# Substitutions in a nanobody against RhaS

The target is the HTH-type transcriptional activator RhaS from Paracoccaceae.

Target sequence: MADFAAKLGVTPTHLTRVCKTACGFTAAELLTQHSLQRARRMLEDDGLKAVDIAKQLGFSTPAYFTRFIKTHASATPSELRNQAKAARLAAAR

Starting nanobody, numbered sequentially along the chain: EVQLVESGGGLVQAGGSLRLSCAASGSISSVLPMGWYRQAPGKQRVVVASIFSNGRARYSNSVKGRFTISRDNAKNTVYLQMNSLKPEDTAVYYCWLLDLDLEQYWGQGTQVTVSS

Computed backbone of the complex, before any changes:
Amino acid sequence: MADFAAKLGVTPTHLTRVCKTACGFTAAELLTQHSLQRARRMLEDDGLKAVDIAKQLGFSTPAYFTRFIKTHASATPSELRNQAKAARLAAAR
Amino acid sequence: EVQLVESGGGLVQAGGSLRLSCAASGSISSVLPMGWYRQAPGKQRVVVASIFSNGRARYSNSVKGRFTISRDNAKNTVYLQMNSLKPEDTAVYYCWLLDLDLEQYWGQGTQVTVSS
């Protein structure tokens, strides 16, 4: 719990409250969604390479980052980048 | 600052349906889960349903099969379709969300009253 809270930048008490609020979502599920959402936002920036995003998010290798994105978004980092950019353009339209 | 605006509450006969909407606006960072809580008179606020941005949803047992949560990520809007309403569903329904910093935000609430 404390290690998850530190990775997310919050207190353990706050993380516990958040998990209760999320209707039974586990801390691991919340961490997964948090990391995925951070990755989506960073992938919108054409100037950030996937290898650098993986490093900033604390993945030990780019391969682990790619596997994470495939597992949880059913897409490659390149595909997720294209999806995020298309969604932003559609919202701006 | 994030503001949540609920709509769709009201008075309905038992067996009826209502659809709640909640739009998030303001200086919004990425939104993680969104959802609905309710508070009946004299009771504590309890979770009804929640949904992640990828569409993964969870429901309390008391509403499973009758309520459906959905969200429109482009509009940062969450919906709660409430079918087969019962007098026990009478409550103030609150929209909530978590942002990317895990800060929790609440709407002002909308009254749902189900008469027998």
């Amino acid at each position: 719990m404390a290690d998850f809270a530190a990775k997310l930048g919050v207190t353990p008490t706050h993380l516990t409250r958040v998990c209760k609020t999320a209707c039974g979502f586990t801390a691991a599920e919340l961490l997964t969604q948090h990391s995925l959402q951070r990755a989506r936002r960073m992938l919108e920036d054409d100037g950030l390479k996937a290898v650098d995003i993986a490093k900033q998010l604390g993945f030990s290798t780019p391969a682990y980052f790619t596997r994470f994105i495939k597992t949880h978004a059913s897409a490659t980092p390149s595909e997720l980048r294209n999806q995020a950019k298309a969604a932003r353009l559609a919202a701006a339209r | 600052e994030v503001q949540l605006v609920e709509s769709g509450g009201g008075l309905v006969q038992a067996g009826g349906s209502l659809r709640l909407s909640c739009a998030a606006s303001g200086s919004i960072s990425s939104v993680l889960p969104m959802g609905w809580y309710r508070q009946a008179p004299g009771k504590q606020r309890v979770v009804v349903a929640s949904i992640f941005s990828n569409g993964r949803a969870r429901y309390s047992n008391s509403v499973k099969g009758r309520f459906t949560i959905s969200r429109d990520n482009a509009k940062n809007t969450v919906y709660l379709q409430m079918n087969s309403l019962k007098p026990e569903d009478t409550a103030v329904y609150y929209c909530w969300l978590l942002d990317l910093d895990l800060e929790q935000y609440w709407g002002q609430g909308t009254q749902v009253t189900v008469s027998s």

Every structure and binding effect described here is computed, not measured.

## L100K

What happens when the binder's Leu100, a CDR3 residue lying against the target's His34 and Arg38, becomes lysine?

Predicted affinity falls, and the variant cannot be placed reliably on the target. A likely cause is repulsion, since lysine brings a positive charge near the target's Arg38 and Arg41. The starting design remains the reference, the best design so far.

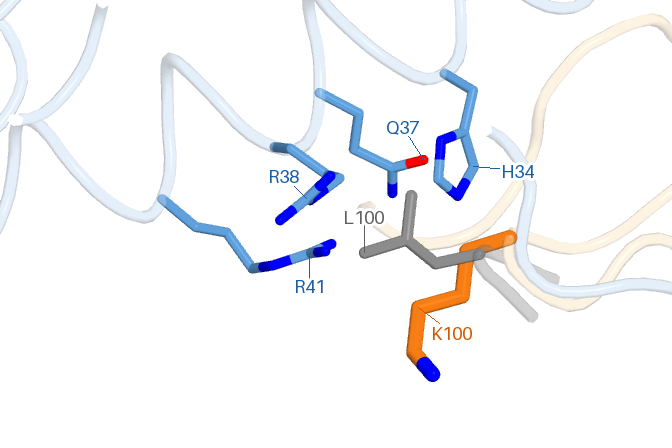
L100K beside target His34, Gln37, Arg38 and Arg41, with the old side chain gray, the new one orange and target residues blue. In every panel, a dashed line is a polar contact in that particular model; the discussion ignores those that don't recur across predictions.

## S50H and S53M

In the binder's CDR2, Ser50 hydrogen-bonds to the backbone of target Ala22, and Ser53 to target Gln37. How do histidine and methionine fare in their places?

Computed binding goes down, leaving no trustworthy pose. The larger side chains may crowd the interface or forfeit the serines' hydrogen bonds, but neither substitution can be blamed alone.

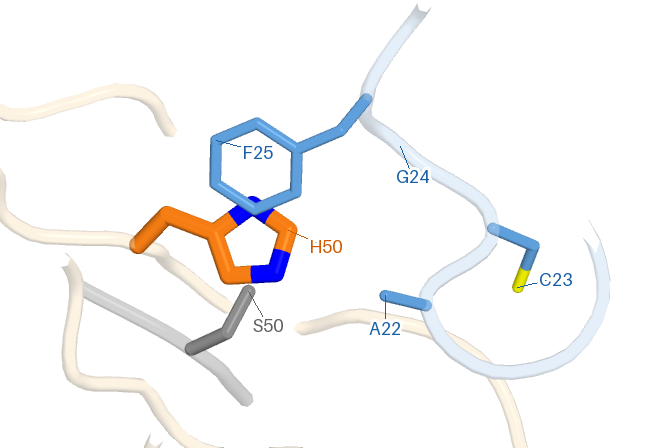
S50H near target Ala22, Cys23, Gly24 and Phe25.

## R58F

The binder's Arg58, in CDR2, rests on target Phe25 and forms a salt bridge with Glu29. What does phenylalanine do here?

Predicted affinity stays about level, so the reference is kept. The ring lies against target Gly24 and Phe25, and this packing may offset the lost salt bridge.

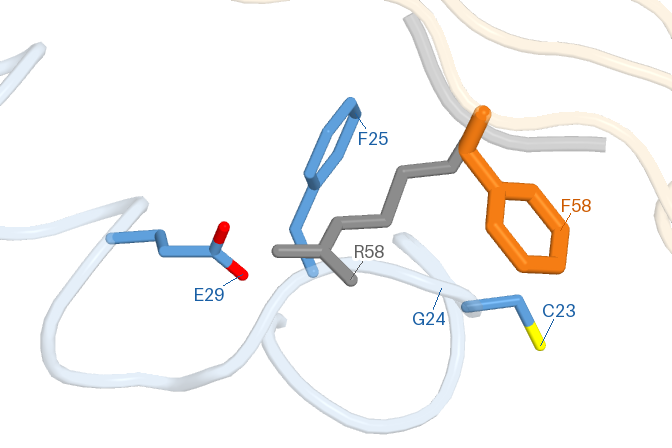
R58F with target Gly24, Phe25 and Glu29.

## S30F and L102F

What if phenylalanine replaces both the binder's Ser30 in CDR1, which hydrogen-bonds to target Arg41, and its Leu102 in CDR3, which touches target Leu8?

Computed binding hardly moves, and the pair is not retained. Phe30 meets the target's Arg40, Arg41 and Glu44, while Phe102 reaches the target's Phe4 and His34. The new packing may only repay the contacts given up.

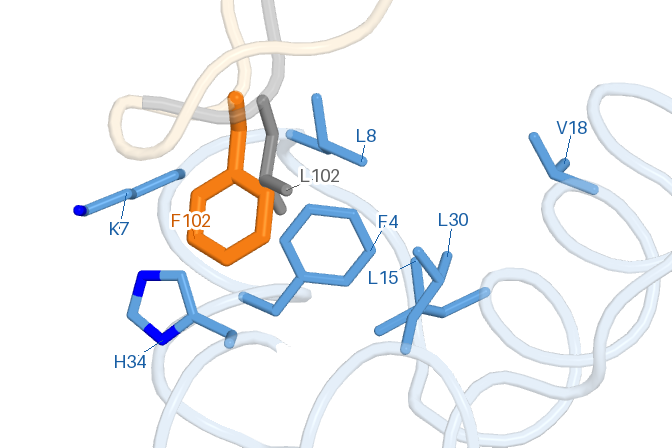
L102F among target Phe4, Leu8, Leu15 and His34.

## V31P and S53G

Target Gln37 hydrogen-bonds to the backbone of the binder's Val31 in CDR1 and to its Ser53 in CDR2. What follows when these become proline and glycine?

Predicted affinity falls, and the pose becomes uncertain. Proline restricts the backbone and lacks an amide hydrogen, while glycine has no hydroxyl, so either could disturb the bonding around Gln37.

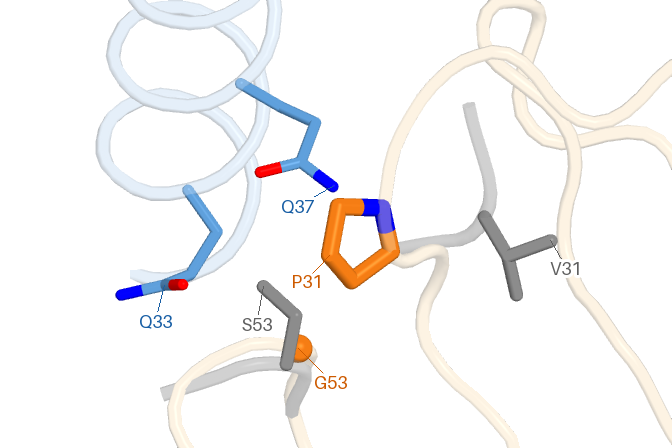
V31P and S53G laid onto the reference pose, with target Gln33 and Gln37.

## S50N

How does the binder respond when asparagine replaces Ser50, its CDR2 partner for the backbone of target Ala22?

There is little change in computed binding, and serine stays. Asn50 leans on target Phe25 without the old hydrogen bond. Elsewhere, binder Asn54 bonds to the backbone of target His72 and binder Trp106 meets target Thr21, so the serine's bond appears replaceable.

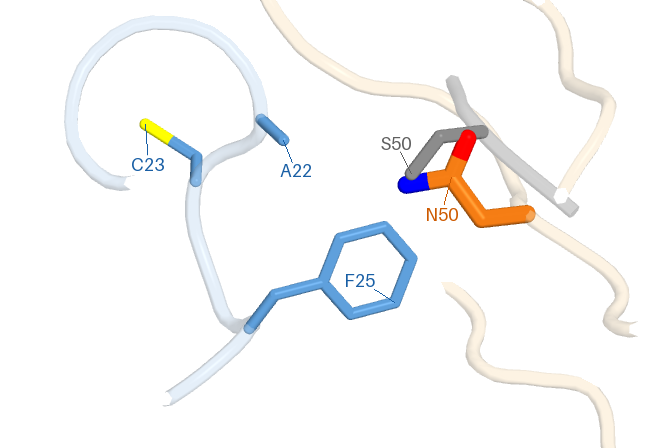
S50N beside target Ala22, Cys23 and Phe25.

## L98G

The binder's Leu98, in CDR3, sits against target Val18. What is the effect of glycine there?

Computed binding goes down, with no dependable model of the complex. Removing the side chain probably uncovers a hydrophobic spot on the target helix, and glycine may also loosen the loop.

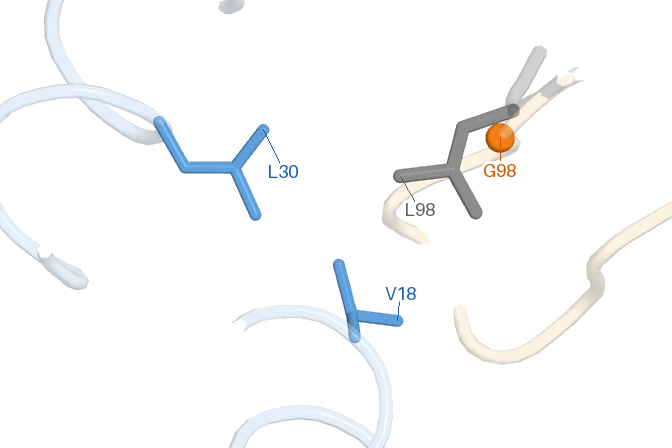
L98G laid onto the reference pose, with target Val18 and Leu30.

## L100M

Besides touching target His34 and Arg38, the binder's Leu100 hydrogen-bonds to His34 through its backbone. What does methionine make of this CDR3 position?

Predicted affinity rises, and this variant becomes the reference. Met100 keeps the backbone bond and lies along target His34 and Gln37, while binder Asn54 gains contacts with target Leu36 and the His72 backbone. Flexible and uncharged, methionine may follow this helix surface better than branched leucine, without the charge of lysine.

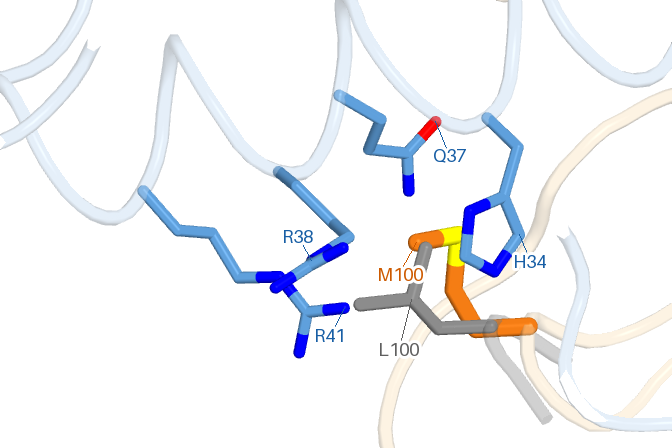
L100M with target His34, Gln37, Arg38 and Arg41.

## W96G and L98F

In the reference's CDR3, Trp96 covers target Ala22 and Leu98 covers target Val18. What if the first becomes glycine and the second phenylalanine?

Computed binding goes down sharply, and no clear pose emerges. Losing tryptophan could leave a cavity, and the new ring could fit poorly against Val18. This variant does not separate the two effects.

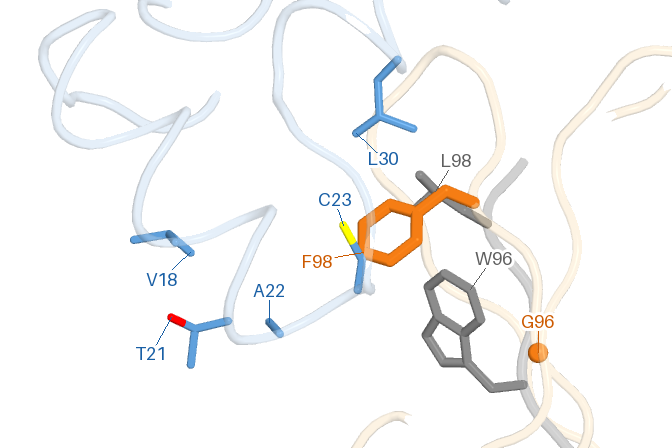
W96G and L98F near target Val18, Thr21, Ala22 and Cys23.

## S50L and F52Y

The binder's Ser50 now touches target Phe25, and its CDR2 neighbor Phe52 nestles among target Phe25, Leu30 and Gln33. How do leucine at 50 and tyrosine at 52 compare?

Predicted affinity falls steeply, and the binder's placement is unreliable. Leucine may be too bulky for its space, or tyrosine may push a polar hydroxyl into a largely hydrophobic patch.

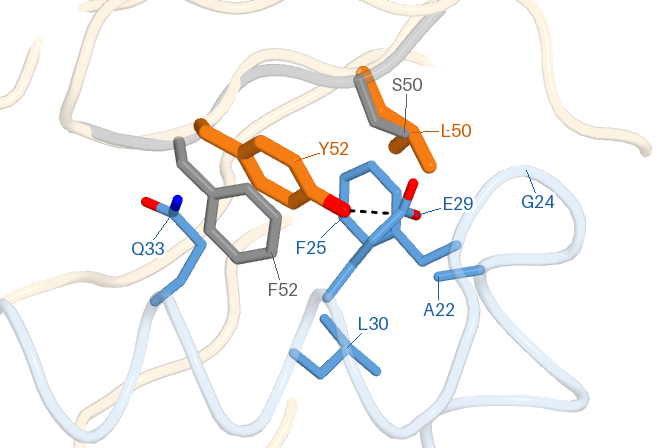
S50L and F52Y with target Ala22, Phe25, Leu30 and Gln33.

## R56L

What comes of putting leucine in place of the binder's Arg56, which forms a salt bridge from CDR2 to target Glu29?

Computed binding holds roughly steady, and arginine is retained. Leu56 settles against target Phe25 instead. As at binder position 58, nonpolar packing seems able to stand in for a charge pair.

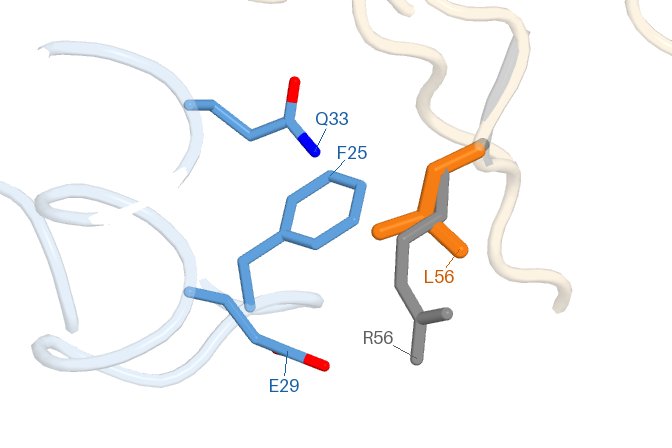
R56L beside target Phe25, Glu29 and Gln33.

## F52Y and D101A

Binder Phe52 contacts target Phe25, Leu30 and Gln33, whereas Asp101 in CDR3 only grazes target Val10 and His14. What happens with tyrosine and alanine, respectively?

Predicted affinity falls. Both new residues keep the same contacts, so these do not explain the result. A cost for burying the tyrosine hydroxyl would fit both variants carrying F52Y, but neither tests it alone.

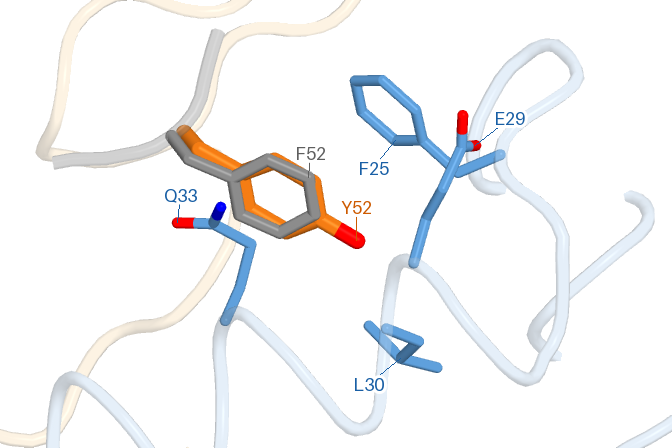
F52Y among target Phe25, Glu29, Leu30 and Gln33.

## V31I

The binder's Val31 reaches target Gln37 by a backbone hydrogen bond. What does the slightly larger isoleucine do at this CDR1 position?

It leaves computed binding about where it was, and valine stays. The hydrogen bond persists, and because it comes from the main chain, the extra carbon probably has little to contribute.

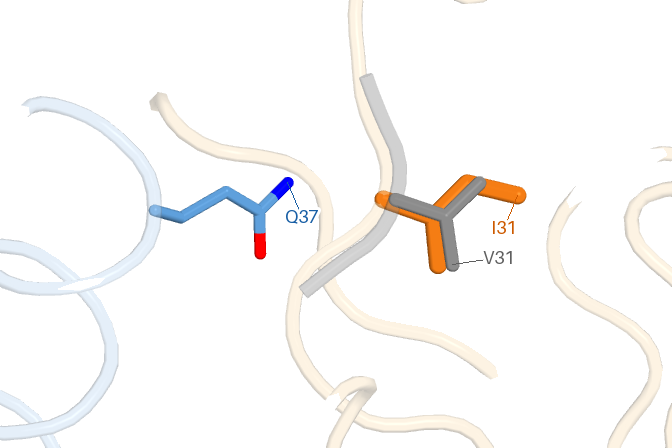
V31I next to target Gln37.

## S50L and L102Q

Binder Ser50 touches target Phe25, while Leu102 in CDR3 rests on target Leu8 and Val10 and bonds through its backbone to His14. How does a variant with leucine at 50 and glutamine at 102 fare?

Computed binding goes down, without a credible pose to inspect. Polar glutamine may suit the hydrophobic patch poorly. Crowding at position 50 is also plausible, since the earlier pairs with leucine or histidine there lose ground too.

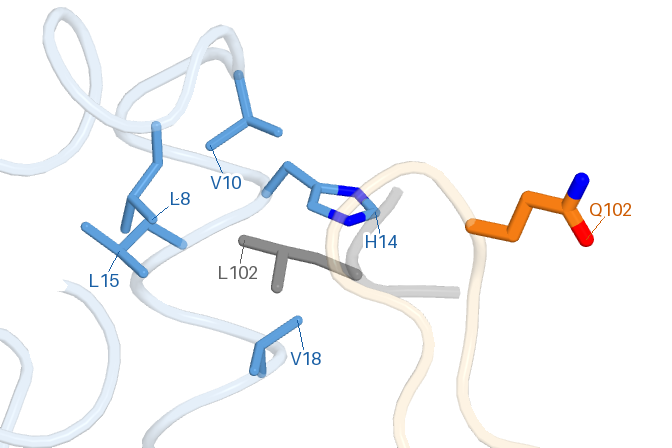
L102Q laid onto the reference pose, with target Leu8, Val10 and His14.

## N54S

In CDR2, the binder's Asn54 touches target Leu36 and hydrogen-bonds to Gln33 and the His72 backbone. What if it is shortened to serine?

Predicted affinity is essentially unchanged, and the reference stands. Ser54 keeps only the bond to target Gln33, suggesting that the contacts with Leu36 and His72 add little.

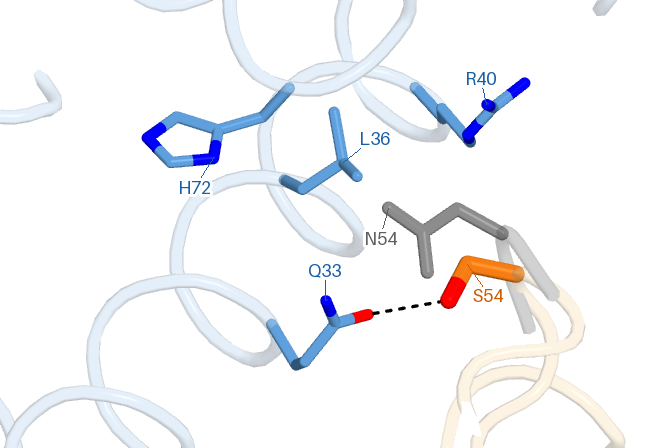
N54S with target Gln33, Leu36, Arg40 and His72.

## P33L

The binder's Pro33, in CDR1, just brushes target Phe25. What does leucine do in its place?

Computed binding goes up, and P33L joins L100M in the reference. Leu33 presses against target Ala22 and Phe25, and binder Trp96 picks up target Thr21. Meanwhile, binder Ser30 loses a hydrogen bond to target Gln37, and binder Asn54 lets go of target Leu36 and His72. Fuller coverage of the hydrophobic loop probably outweighs these losses.

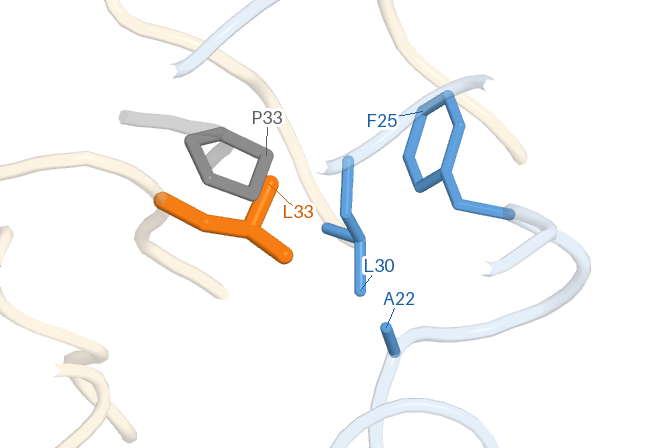
P33L near target Ala22, Phe25 and Leu30.

## L32S

Next door in CDR1, the binder's Leu32 lies against target Gln33 and His34. How does serine compare?

The fall in predicted affinity is large, and the variant has no well-defined pose. Although glutamine and histidine are polar, they offer chain and ring surfaces for packing, which serine is probably too short to cover.

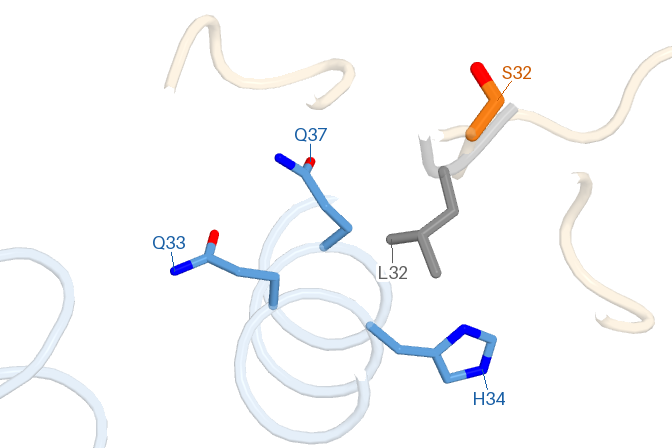
L32S beside target Gln33, His34 and Gln37.

## S30E and S50G

In the reference, Ser30 in CDR1 has no stable target contact, and Ser50 in CDR2 only skims target Ala22, Cys23 and Phe25. What happens when they become glutamate and glycine?

Predicted affinity rises, and both substitutions enter the reference. Glu30 forms a salt bridge with target Arg41 and both touches and hydrogen-bonds to target Gln37. Gly50 makes little contact, while binder Trp96 gains target Cys23. The charge pair is an appealing explanation, but glycine may also give the target loop room, so the credit cannot be assigned.

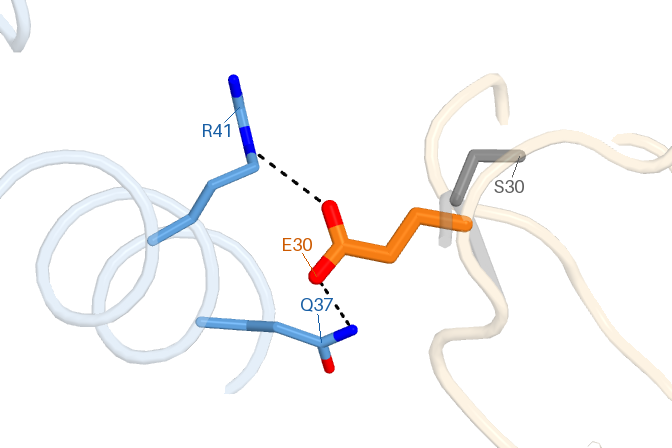
S30E with target Gln37 and Arg41.

## G50D

What is the effect of aspartate at the binder's Gly50, which lies just within reach of target Cys23 and Phe25?

Computed binding goes down, so glycine stays. Asp50 contacts target Phe25, and binder Gln104 gains packing against target Val18 and Thr21. However, binder Leu33, Arg56 and Trp96 lose their respective contacts with target Ala22, Phe25 and Cys23. A charge beside this nonpolar loop is probably costly to bury and may unsettle its neighbors.

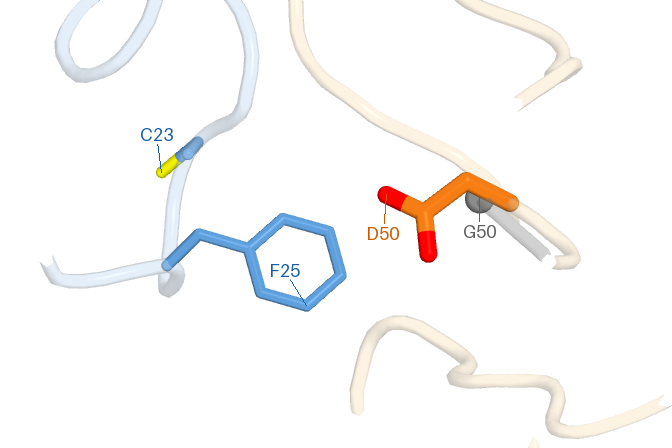
G50D beside target Cys23 and Phe25.

## S30E, P33L, S50G and L100M together

The best design overall carries these four substitutions. Its predicted affinity is far above that of the starting nanobody, and its modelled interface is moderately confident.

Final sequence: EVQLVESGGGLVQAGGSLRLSCAASGSISEVLLMGWYRQAPGKQRVVVAGIFSNGRARYSNSVKGRFTISRDNAKNTVYLQMNSLKPEDTAVYYCWLLDMDLEQYWGQGTQVTVSS

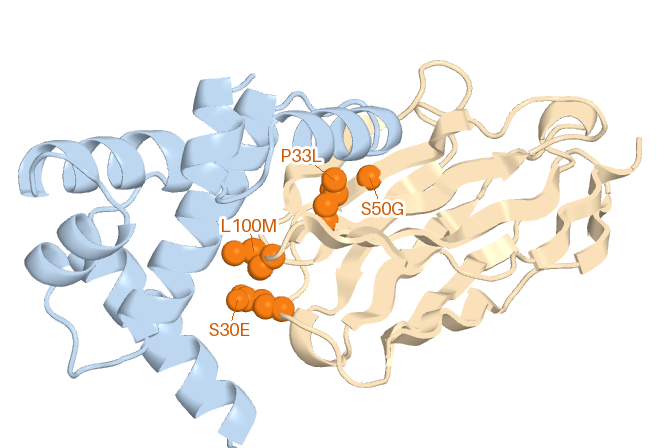
The whole final complex, with the target pale blue, the binder pale orange and the side chains that differ from the start as orange spheres.

## What does this target want from a binder?

The predictions favor hydrophobic cover over the target's stretch from Val18 to Phe25. Binder Leu33, Phe52, Trp96 and Leu98 supply it, alongside framework Tyr37 and Val47, with single substitutions directly supporting the two leucines. Nearby, binder position 50 seems best kept small and uncharged, although asparagine is tolerated in place of serine.

Along the target helix from Gln33 to Arg41, they favor leucine at binder position 32 and methionine at 100. The best design also sets its Glu30 opposite target Arg41, keeps hydrogen bonds from Val31 and Ser53 to target Gln37, and rests Leu102 on target Leu8 and Val10. There is more freedom at binder positions 54, 56 and 58, where the substitutions tried leave computed binding about level.

The predictions argue against lysine at binder position 100, aspartate at 50, and cutting back Leu32 or Leu98. With less certainty, because they appear only in pairs, they also disfavor leucine or histidine at 50, tyrosine at 52, proline at 31, glutamine at 102, and the loss of Ser53 or Trp96.